Side-chain swaps in a minibinder against NADH dehydrogenase subunit E

The starting design was a helical minibinder of 74 residues, modelled against bacterial NADH dehydrogenase subunit E.

Target sequence, possibly one domain of the protein: MSDIKLACDVAEQIKTICDKHGNNPGELINILHEAQHLQGYLPEEIQRIIASKLGIPVSKVYGVVTFYTFFTMTPKGKHPISVCMGTACYVRGSEKLLEEFKRVLGIEVGETTPDGKFSLDCLRCVGACGLAPVVMIGEKVYGRLQPVDVKKIIEDLE

Starting design: SARPRRMVEEALELMRDLMEMGVFKSEEEFERHYELMAENWARRGESEEEREEMMRMFRRNLERMRRFYRRLQQ

Computed backbone of the complex, before any changes:
């Protein structure tokens, strides 16, 4: 079972966010940004709270969440991994690097490992092209990684 | 096939809903989000041909969507 049960104070904080924005449907994208900043992701329970507060169908909230790539419905892992797939990183092998992360972690892009330790995502450009290929794990930036480096990095963080 | 057309129609319906809800505060903001929608939705195409077809559909519908946005402001 994924992390679908909200802590009570999180649910109240989401309602407070909505109230702060006047429960106005026109503020939906701003509300979702704040909610994701608070919780790290946008599970269906949070979407339902927002839909209820704004007086709109949850299907419209879901449409927005799945439409914008910067929203996610899956929980971030303790060590969130973001592989840069920008042009400079791509030409230097970020695709093979991404595939190795998938293989070692046993998950696809957008997923979190069952133990909650790692999540895997893609970014376009991180502004560190001189270090390509670039991977971010938590707050740390790893440059010039090769697929052979992946297993060691994961083992060091386990 | 009908799949690209159905996908574009779903995206356009979402954009109309967002316009009606007042999400976009200016025509320029609407146009930026429309372009983002078109690109993101087209990436869901299973082939280059599907992606190009979807992009053509989004471009054909842009003026109609702009006119819809303007009517909501009146």
């Amino acid at each position: 079972m994924s992390d679908i049960k909200l802590a009570c104070d999180v649910a109240e904080q989401i309602k407070t966010i909505c109230d702060k924005h006047g429960n106005n449907p026109g503020e939906l994208i701003n509300i979702l940004h704040e909610a994701q900043h608070l919780q790290g992701y946008l599970p269906e329970e949070i979407q339902r709270i927002i839909a209820s507060k704004l007086g709109i169908p949850v299907s419209k909230v879901y449409g927005v969440v799945t439409f914008y790539t910067f929203f996610t419905m899956t929980p971030k892992g303790k060590h969130p991994i973001s592989v840069c797939m920008g042009t400079a990183c791509y030409v230097r092998g970020s695709e093979k690097l991404l595939e190795e992360f998938k293989r070692v972690l046993g998950i696809e892009v957008g997923e979190t490992t069952p133990d909650g330790k790692f999540s895997l995502d893609c970014l376009r450009c991180v502004g560190a092209c001189g270090l390509a290929p670039v991977v971010m794990i938590g707050e740390k930036v790893y440059g010039r990684l090769q697929p052979v480096d992946v297993k060691k990095i994961i083992e060091d963080l386990e | 096939s009908a799949r690209p057309r159905r996908m574009v129609e779903e995206a356009l319906e979402l954009m109309r809903d967002l316009m009606e809800m007042g999400v976009f505060k200016s025509e320029e903001e609407f146009e930026r989000h429309y372009e983002l929608m078109a690109e993101n939705w087209a990436r869901r195409g299973e082939s280059e041909e599907e992606r190009e077809e979807m992009m053509r559909m989004f471009r054909r519908n842009l003026e109609r969507m702009r006119r819809f946005y303007r009517r909501l402001q009146q």

The binder's first helix lay against target Lys60, Gly63, Val64 and Phe67, and the following loop reached target Gly26, Glu27 and Ile29. Its second helix covered the target's aromatic pair, Phe67 and Tyr68. All structures and outcomes here are predictions, with no experimental measurements behind them.

Each design was made by swapping binder residues in the parent sequence, meaning the best design up to that point. Swaps were carried forward only when the design improved on its parent.

1. The first swap was leucine 14 to tyrosine, in the first helix, where the leucine had rested on target Gly63 and Phe67. The design was far less likely to bind, by the model, and could not be placed reliably. A large phenol ring probably did not fit so close to the target helix.

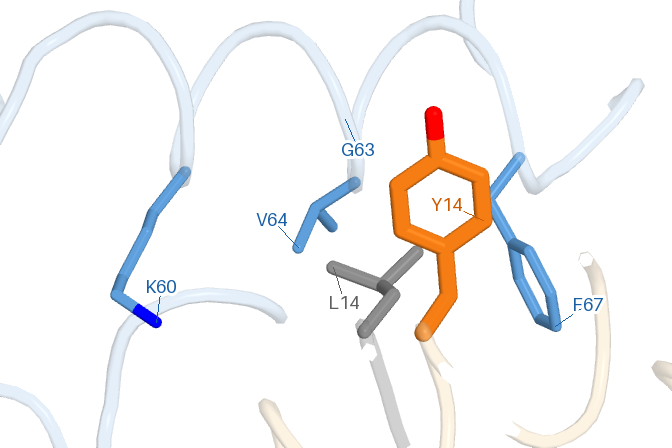
Leucine 14 to tyrosine, with the old side chain gray, the new one orange, and target Lys60, Gly63, Val64 and Phe67 blue. Dashes in these pictures mark polar contacts in a single prediction; some don't hold up in repeat predictions, and the text doesn't count them.

2. Leucine 14 to phenylalanine came with methionine 21 to glutamate. Leu14 had touched target Gly63 and Phe67, while Met21 had met Pro25 and Ile56 and shared a backbone hydrogen bond with Gly26. The predicted loss was large, and no dependable complex emerged. Either ring bulk or a charge on a nonpolar patch could have been responsible.

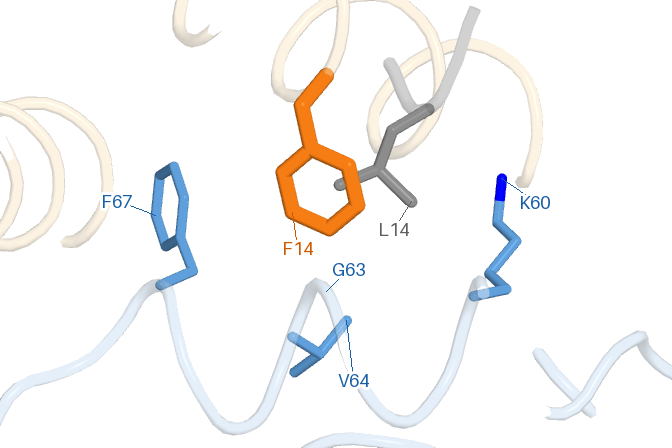
Leucine 14 to phenylalanine, beside target Lys60, Gly63, Val64 and Phe67.

3. Glycine 22 to leucine, in the loop, was paired with leucine 36 to valine, in the second helix. The old residues had only grazed target Gly26 and Phe67, respectively. This was expected to be a weaker binder, and its placement was uncertain. The loop may have needed glycine's flexibility, or valine may have suited the helix poorly.

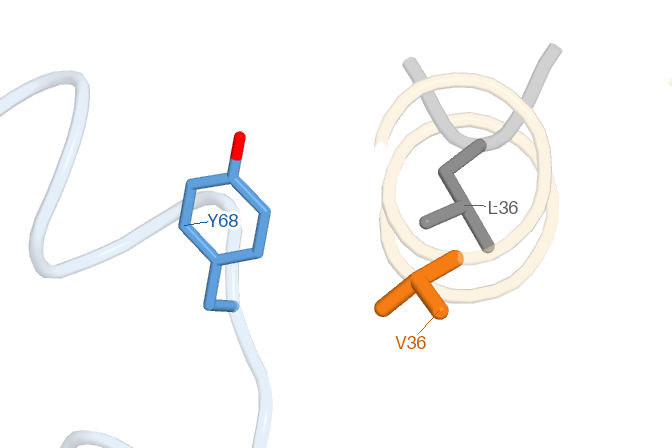
Leucine 36 to valine, near target Tyr68.

4. Leucine 36 to methionine and methionine 37 to phenylalanine changed neighbours in the second helix. Leu36 had brushed target Phe67, and Met37 had leaned against it. The modelled interaction got stronger, and this design became the parent sequence. Met36 reached target Tyr68 and Phe70, while Phe37 stayed on Phe67. Longer reach and ring-to-ring packing both plausibly suited this aromatic patch, though neither swap was tested alone.

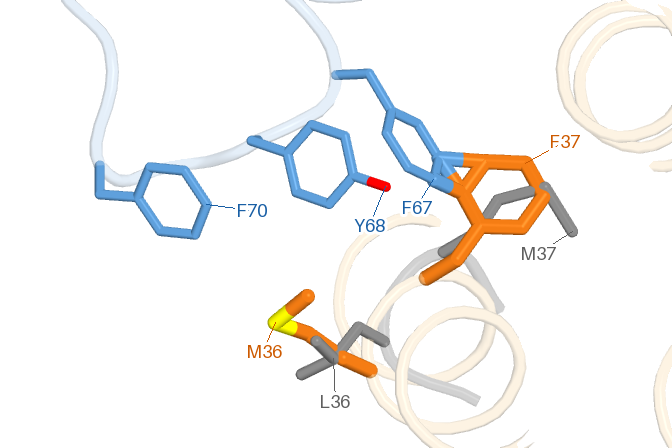
Leucine 36 to methionine and methionine 37 to phenylalanine, with target Phe67, Tyr68 and Phe70.

5. Valine 23 to methionine lengthened a loop residue that had nestled against target Gly26 and Ile29. The swap was expected to hurt badly. The model found no convincing arrangement, perhaps because the space held only a compact side chain.

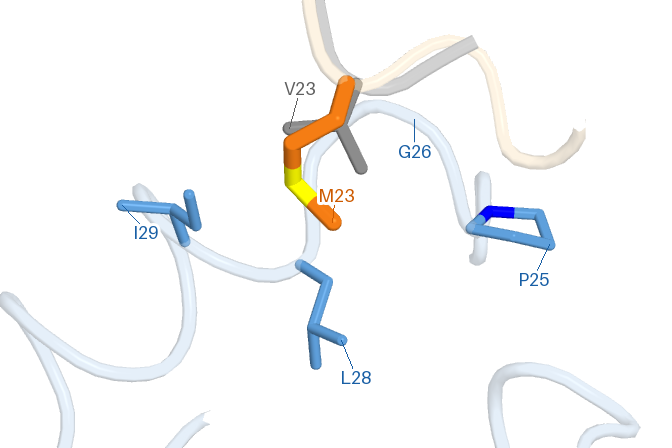
Valine 23 to methionine, overlaid on the parent's pose, near target Pro25, Gly26, Leu28 and Ile29.

6. Histidine 33 to arginine replaced a second-helix ring that had both touched and hydrogen-bonded to target Tyr68. The modelled interaction got much weaker, with no trustworthy pose. Arginine can donate hydrogen bonds, but its long chain probably could not reproduce the ring's geometry.

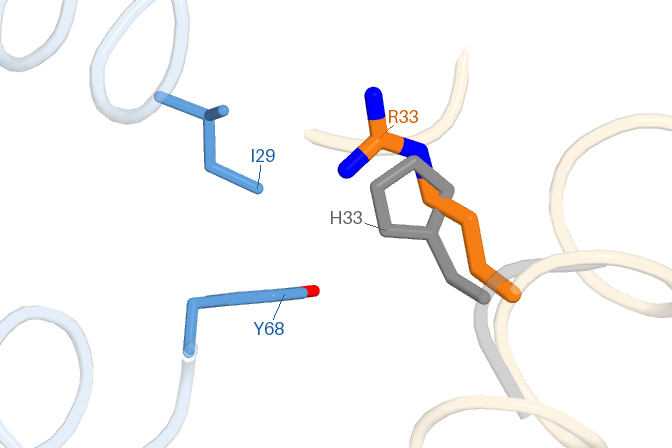
Histidine 33 to arginine, overlaid on the parent's pose, with target Ile29 and Tyr68.

7. Aspartate 17 to histidine altered a first-helix residue that had lain against target Lys60 in a salt bridge. A large predicted loss followed, and the binder's position was unresolved. Histidine, being mostly neutral, presumably could not replace the negative charge.

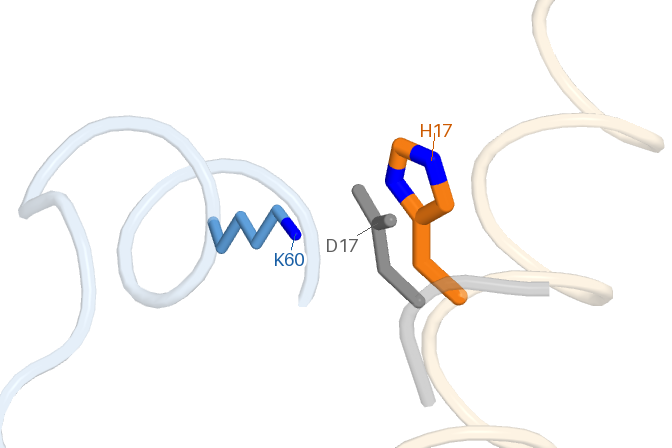
Aspartate 17 to histidine, beside target Lys60.

8. Histidine 33 to glutamate put an acid in place of the ring that had partnered target Tyr68. By the model, this design was less likely to bind, and its docking was doubtful. Since both charges had fared worse here, the histidine's shape and hydrogen bond seemed to matter.

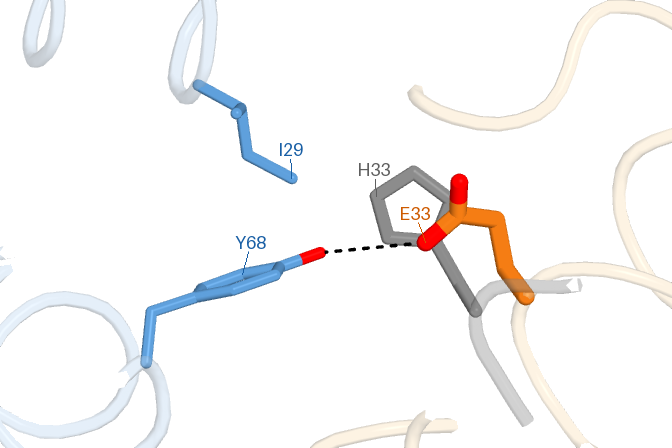
Histidine 33 to glutamate, with target Ile29 and Tyr68.

9. Lysine 25 to arginine kept a positive charge in the loop, where lysine had paired with target Glu27 and hydrogen-bonded to the Gly26 backbone. The swap was expected to hurt. The salt bridge survived and binder Leu14 picked up target Val64, but the hydrogen bond disappeared, suggesting that lysine's smaller tip served both partners better.

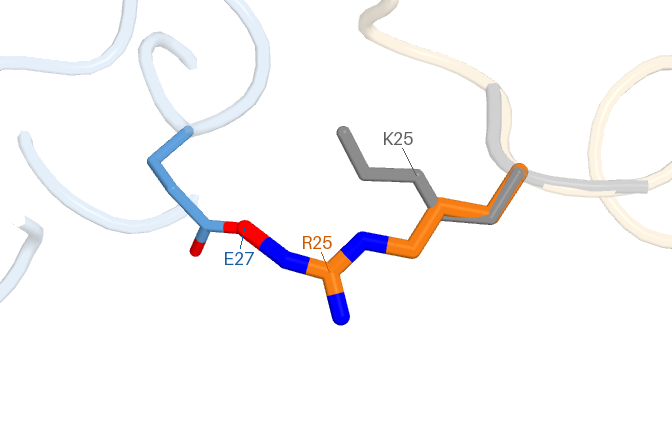
Lysine 25 to arginine beside target Glu27, with the old binder overlaid on the new pose.

10. Phenylalanine 37 to tyrosine came with asparagine 40 to methionine, both in the second helix. Phe37 had sat on target Phe67, and Asn40 had skimmed Thr69. The modelled interaction got weaker. Tyr37 kept Phe67, Met40 met Phe67 and Tyr68, and binder Arg44 bonded to the Phe67 backbone. However, binder Leu18 lost Val64, Lys25 lost its bond to Gly26, and Met36 lost Tyr68, so the added bulk may have shifted the binder.

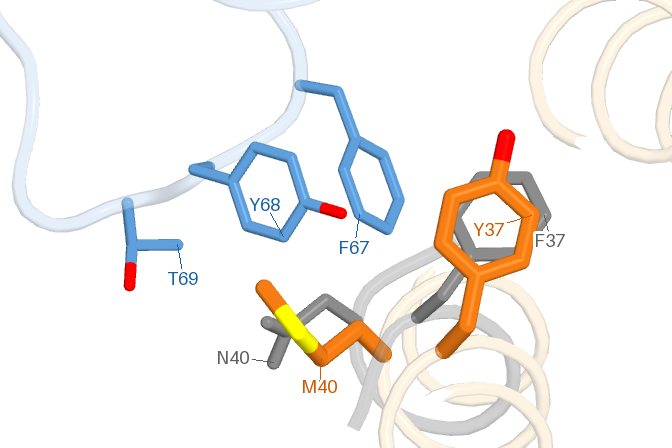
Asparagine 40 to methionine and phenylalanine 37 to tyrosine, with target Phe67, Tyr68 and Thr69.

11. Phenylalanine 37 to tryptophan enlarged the ring on target Phe67, while arginine 44 to threonine replaced a residue hydrogen-bonded to the target's Thr66 backbone. The result was a predicted loss. Trp37 touched Phe67 and Tyr68 and hydrogen-bonded to the latter, and binder Asn40 met Thr69, but Thr44 made no lasting contact. Losing arginine may have outweighed those additions, although the two swaps were not separated.

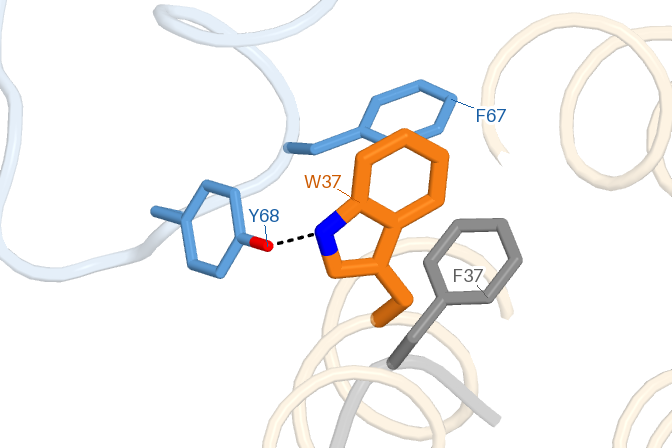
Phenylalanine 37 to tryptophan, with target Phe67 and Tyr68.

12. Glycine 22 to serine added a small side chain where the loop had scarcely reached target Gly26. A weaker binder was expected. Ser22 made the same faint contact, so the contacts did not explain the result. The loop may have favored a backbone shape that glycine adopts most easily.

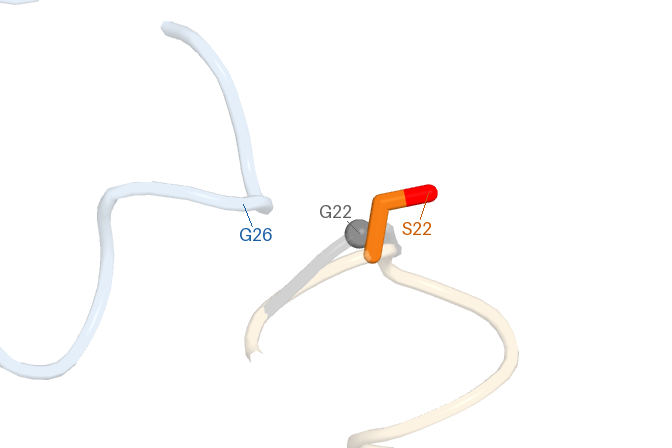
Glycine 22 to serine, near target Gly26.

13. Tryptophan 41 to methionine exchanged a bulky second-helix ring on target Phe67 for a flexible chain. This brought a predicted gain, and the swap joined the parent sequence. Met41 still touched Phe67, and binder Leu14 now reached target Val64. The slimmer residue possibly let the helices settle more closely.

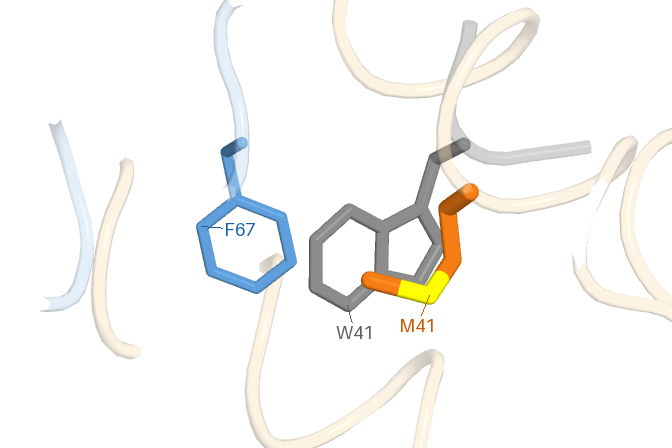
Tryptophan 41 to methionine, beside target Phe67.

14. Leucine 14 to tyrosine was tried in the new parent, where the leucine contacted target Gly63, Val64 and Phe67. The design was expected to be a far weaker binder and had no credible pose. As before, the site appeared too tight for an aromatic ring.

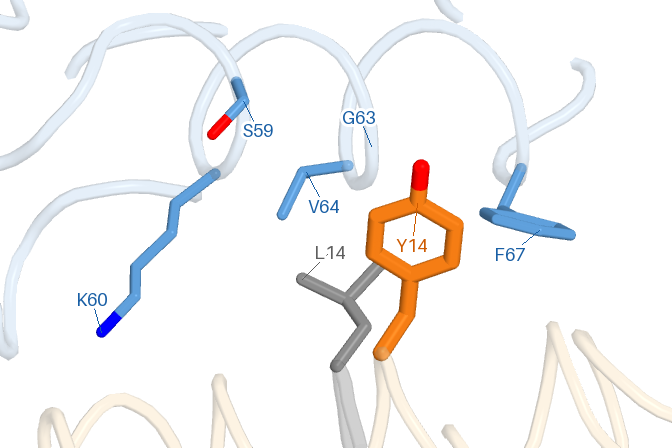
Leucine 14 to tyrosine, with target Ser59, Lys60, Gly63, Val64 and Phe67.

15. Leucine 18 to isoleucine, in the first helix, accompanied phenylalanine 24 to tyrosine, in the loop. Leu18 had pressed on target Val64, whereas Phe24 had only brushed Tyr68. Binding became much less likely, by the model, and the complex was poorly defined. Altered branching or the added hydroxyl could have disturbed the packing.

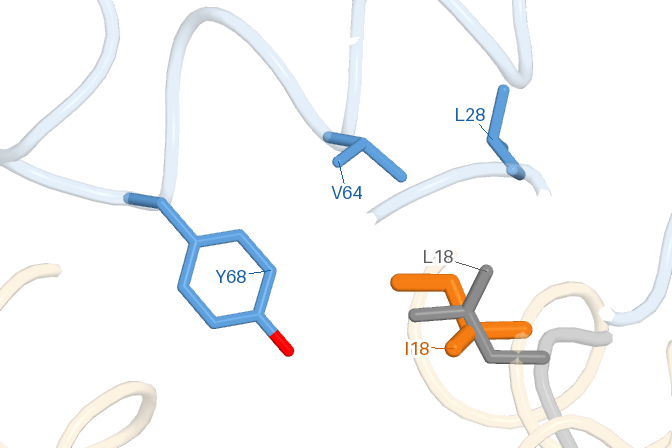
Leucine 18 to isoleucine, overlaid on the parent's pose, with target Leu28, Val64 and Tyr68.

16. Lysine 25 to histidine changed the loop's link to target Gly26 and Glu27. The modelled interaction weakened. His25 hardly reached either residue, probably being too short and too weakly charged to keep the hydrogen bond and salt bridge.

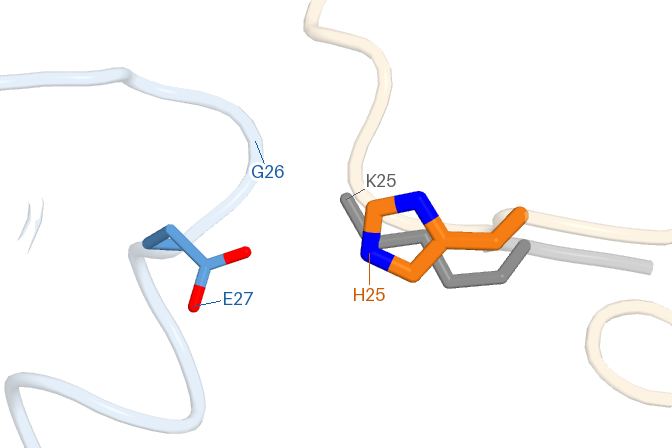
Lysine 25 to histidine, near target Gly26 and Glu27.

17. Leucine 18 to serine placed a small polar residue where leucine had covered target Val64. The predicted loss was large, leaving no reliable placement. Serine likely left a gap in the nonpolar packing, and it also favors helices less than leucine does.

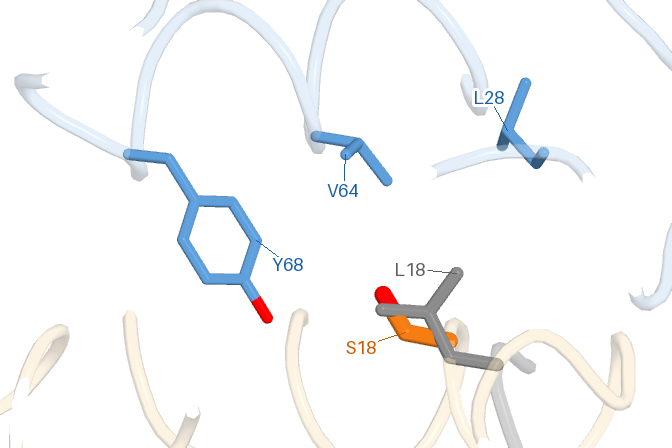
Leucine 18 to serine, with target Leu28, Val64 and Tyr68.

18. Leucine 14 to isoleucine moved the branch point of the side chain lying on target Gly63, Val64 and Phe67. This was expected to hurt. Ile14 kept Gly63 and Phe67 but lost Val64, and binder Met21 lost a contact with target Leu28, although binder Asn40 gained Thr69. Shape, as well as size, appeared to matter here.

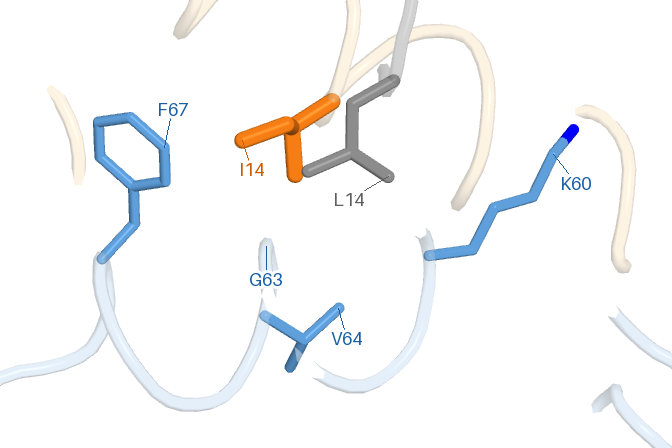
Leucine 14 to isoleucine, with target Lys60, Gly63, Val64 and Phe67.

19. Asparagine 40 to isoleucine replaced a polar residue that, in this parent, hydrogen-bonded to the backbone of target Phe67. The modelled interaction got much stronger, and the swap was kept. Ile40 lay against Phe67 and Thr69. Elsewhere in the binder, Met36 regained target Phe70, Arg44 bonded to the Phe67 backbone, and Leu18 moved from Val64 to Tyr68. Isoleucine seemingly added nonpolar packing while arginine took over the backbone bond.

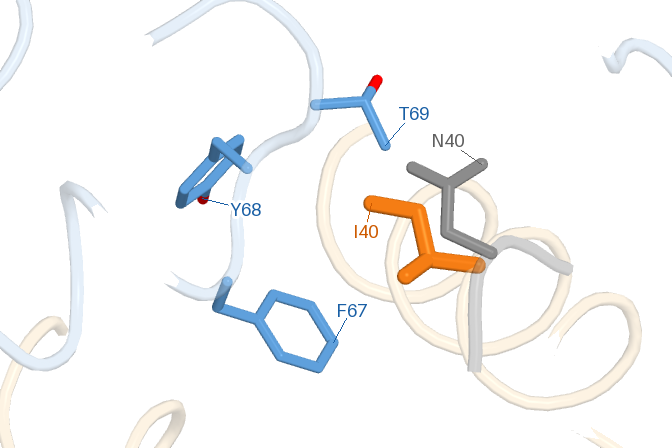
Asparagine 40 to isoleucine with target Phe67, Tyr68 and Thr69, the old binder overlaid on the new pose.

Design 19 was the best overall. It carried leucine 36 to methionine, methionine 37 to phenylalanine, asparagine 40 to isoleucine and tryptophan 41 to methionine. Its interface was modelled with confidence, and it was expected to be a far stronger binder than the start.

Final design: SARPRRMVEEALELMRDLMEMGVFKSEEEFERHYEMFAEIMARRGESEEEREEMMRMFRRNLERMRRFYRRLQQ

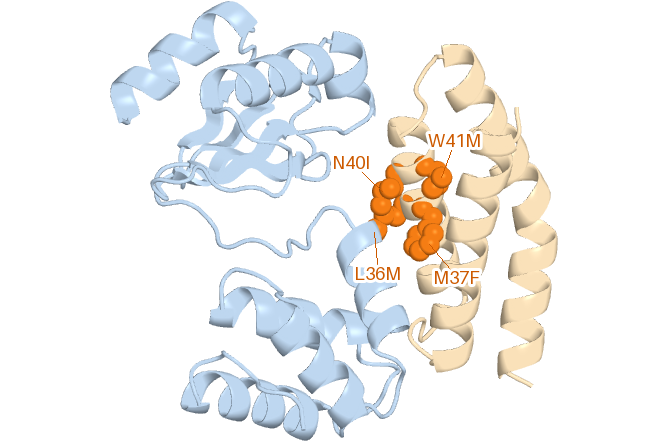
The final complex, with the target pale blue, the binder pale orange and the side chains that differ from the start as orange spheres.

The predictions favored a binder that covered target Phe67 through Phe70 with well-fitted nonpolar side chains from its second helix: methionine at 36 together with phenylalanine at 37, isoleucine at 40 and methionine at 41. They also favored leucines at 14 and 18 and a compact valine at 23, with Met21 lying on target Pro25 and Ile56.

Around that core, the model preferred specific polar partners: binder Asp17 for target Lys60, Lys25 for Gly26 and Glu27, His33 for Tyr68, and possibly Arg44 for the Phe67 backbone. It disfavored aromatic rings at 14, serine at 18, a longer chain at 23, replacing Gly22, and disturbing those polar pairs. Even swaps between similar residues, such as leucine to isoleucine or lysine to arginine, brought predicted losses.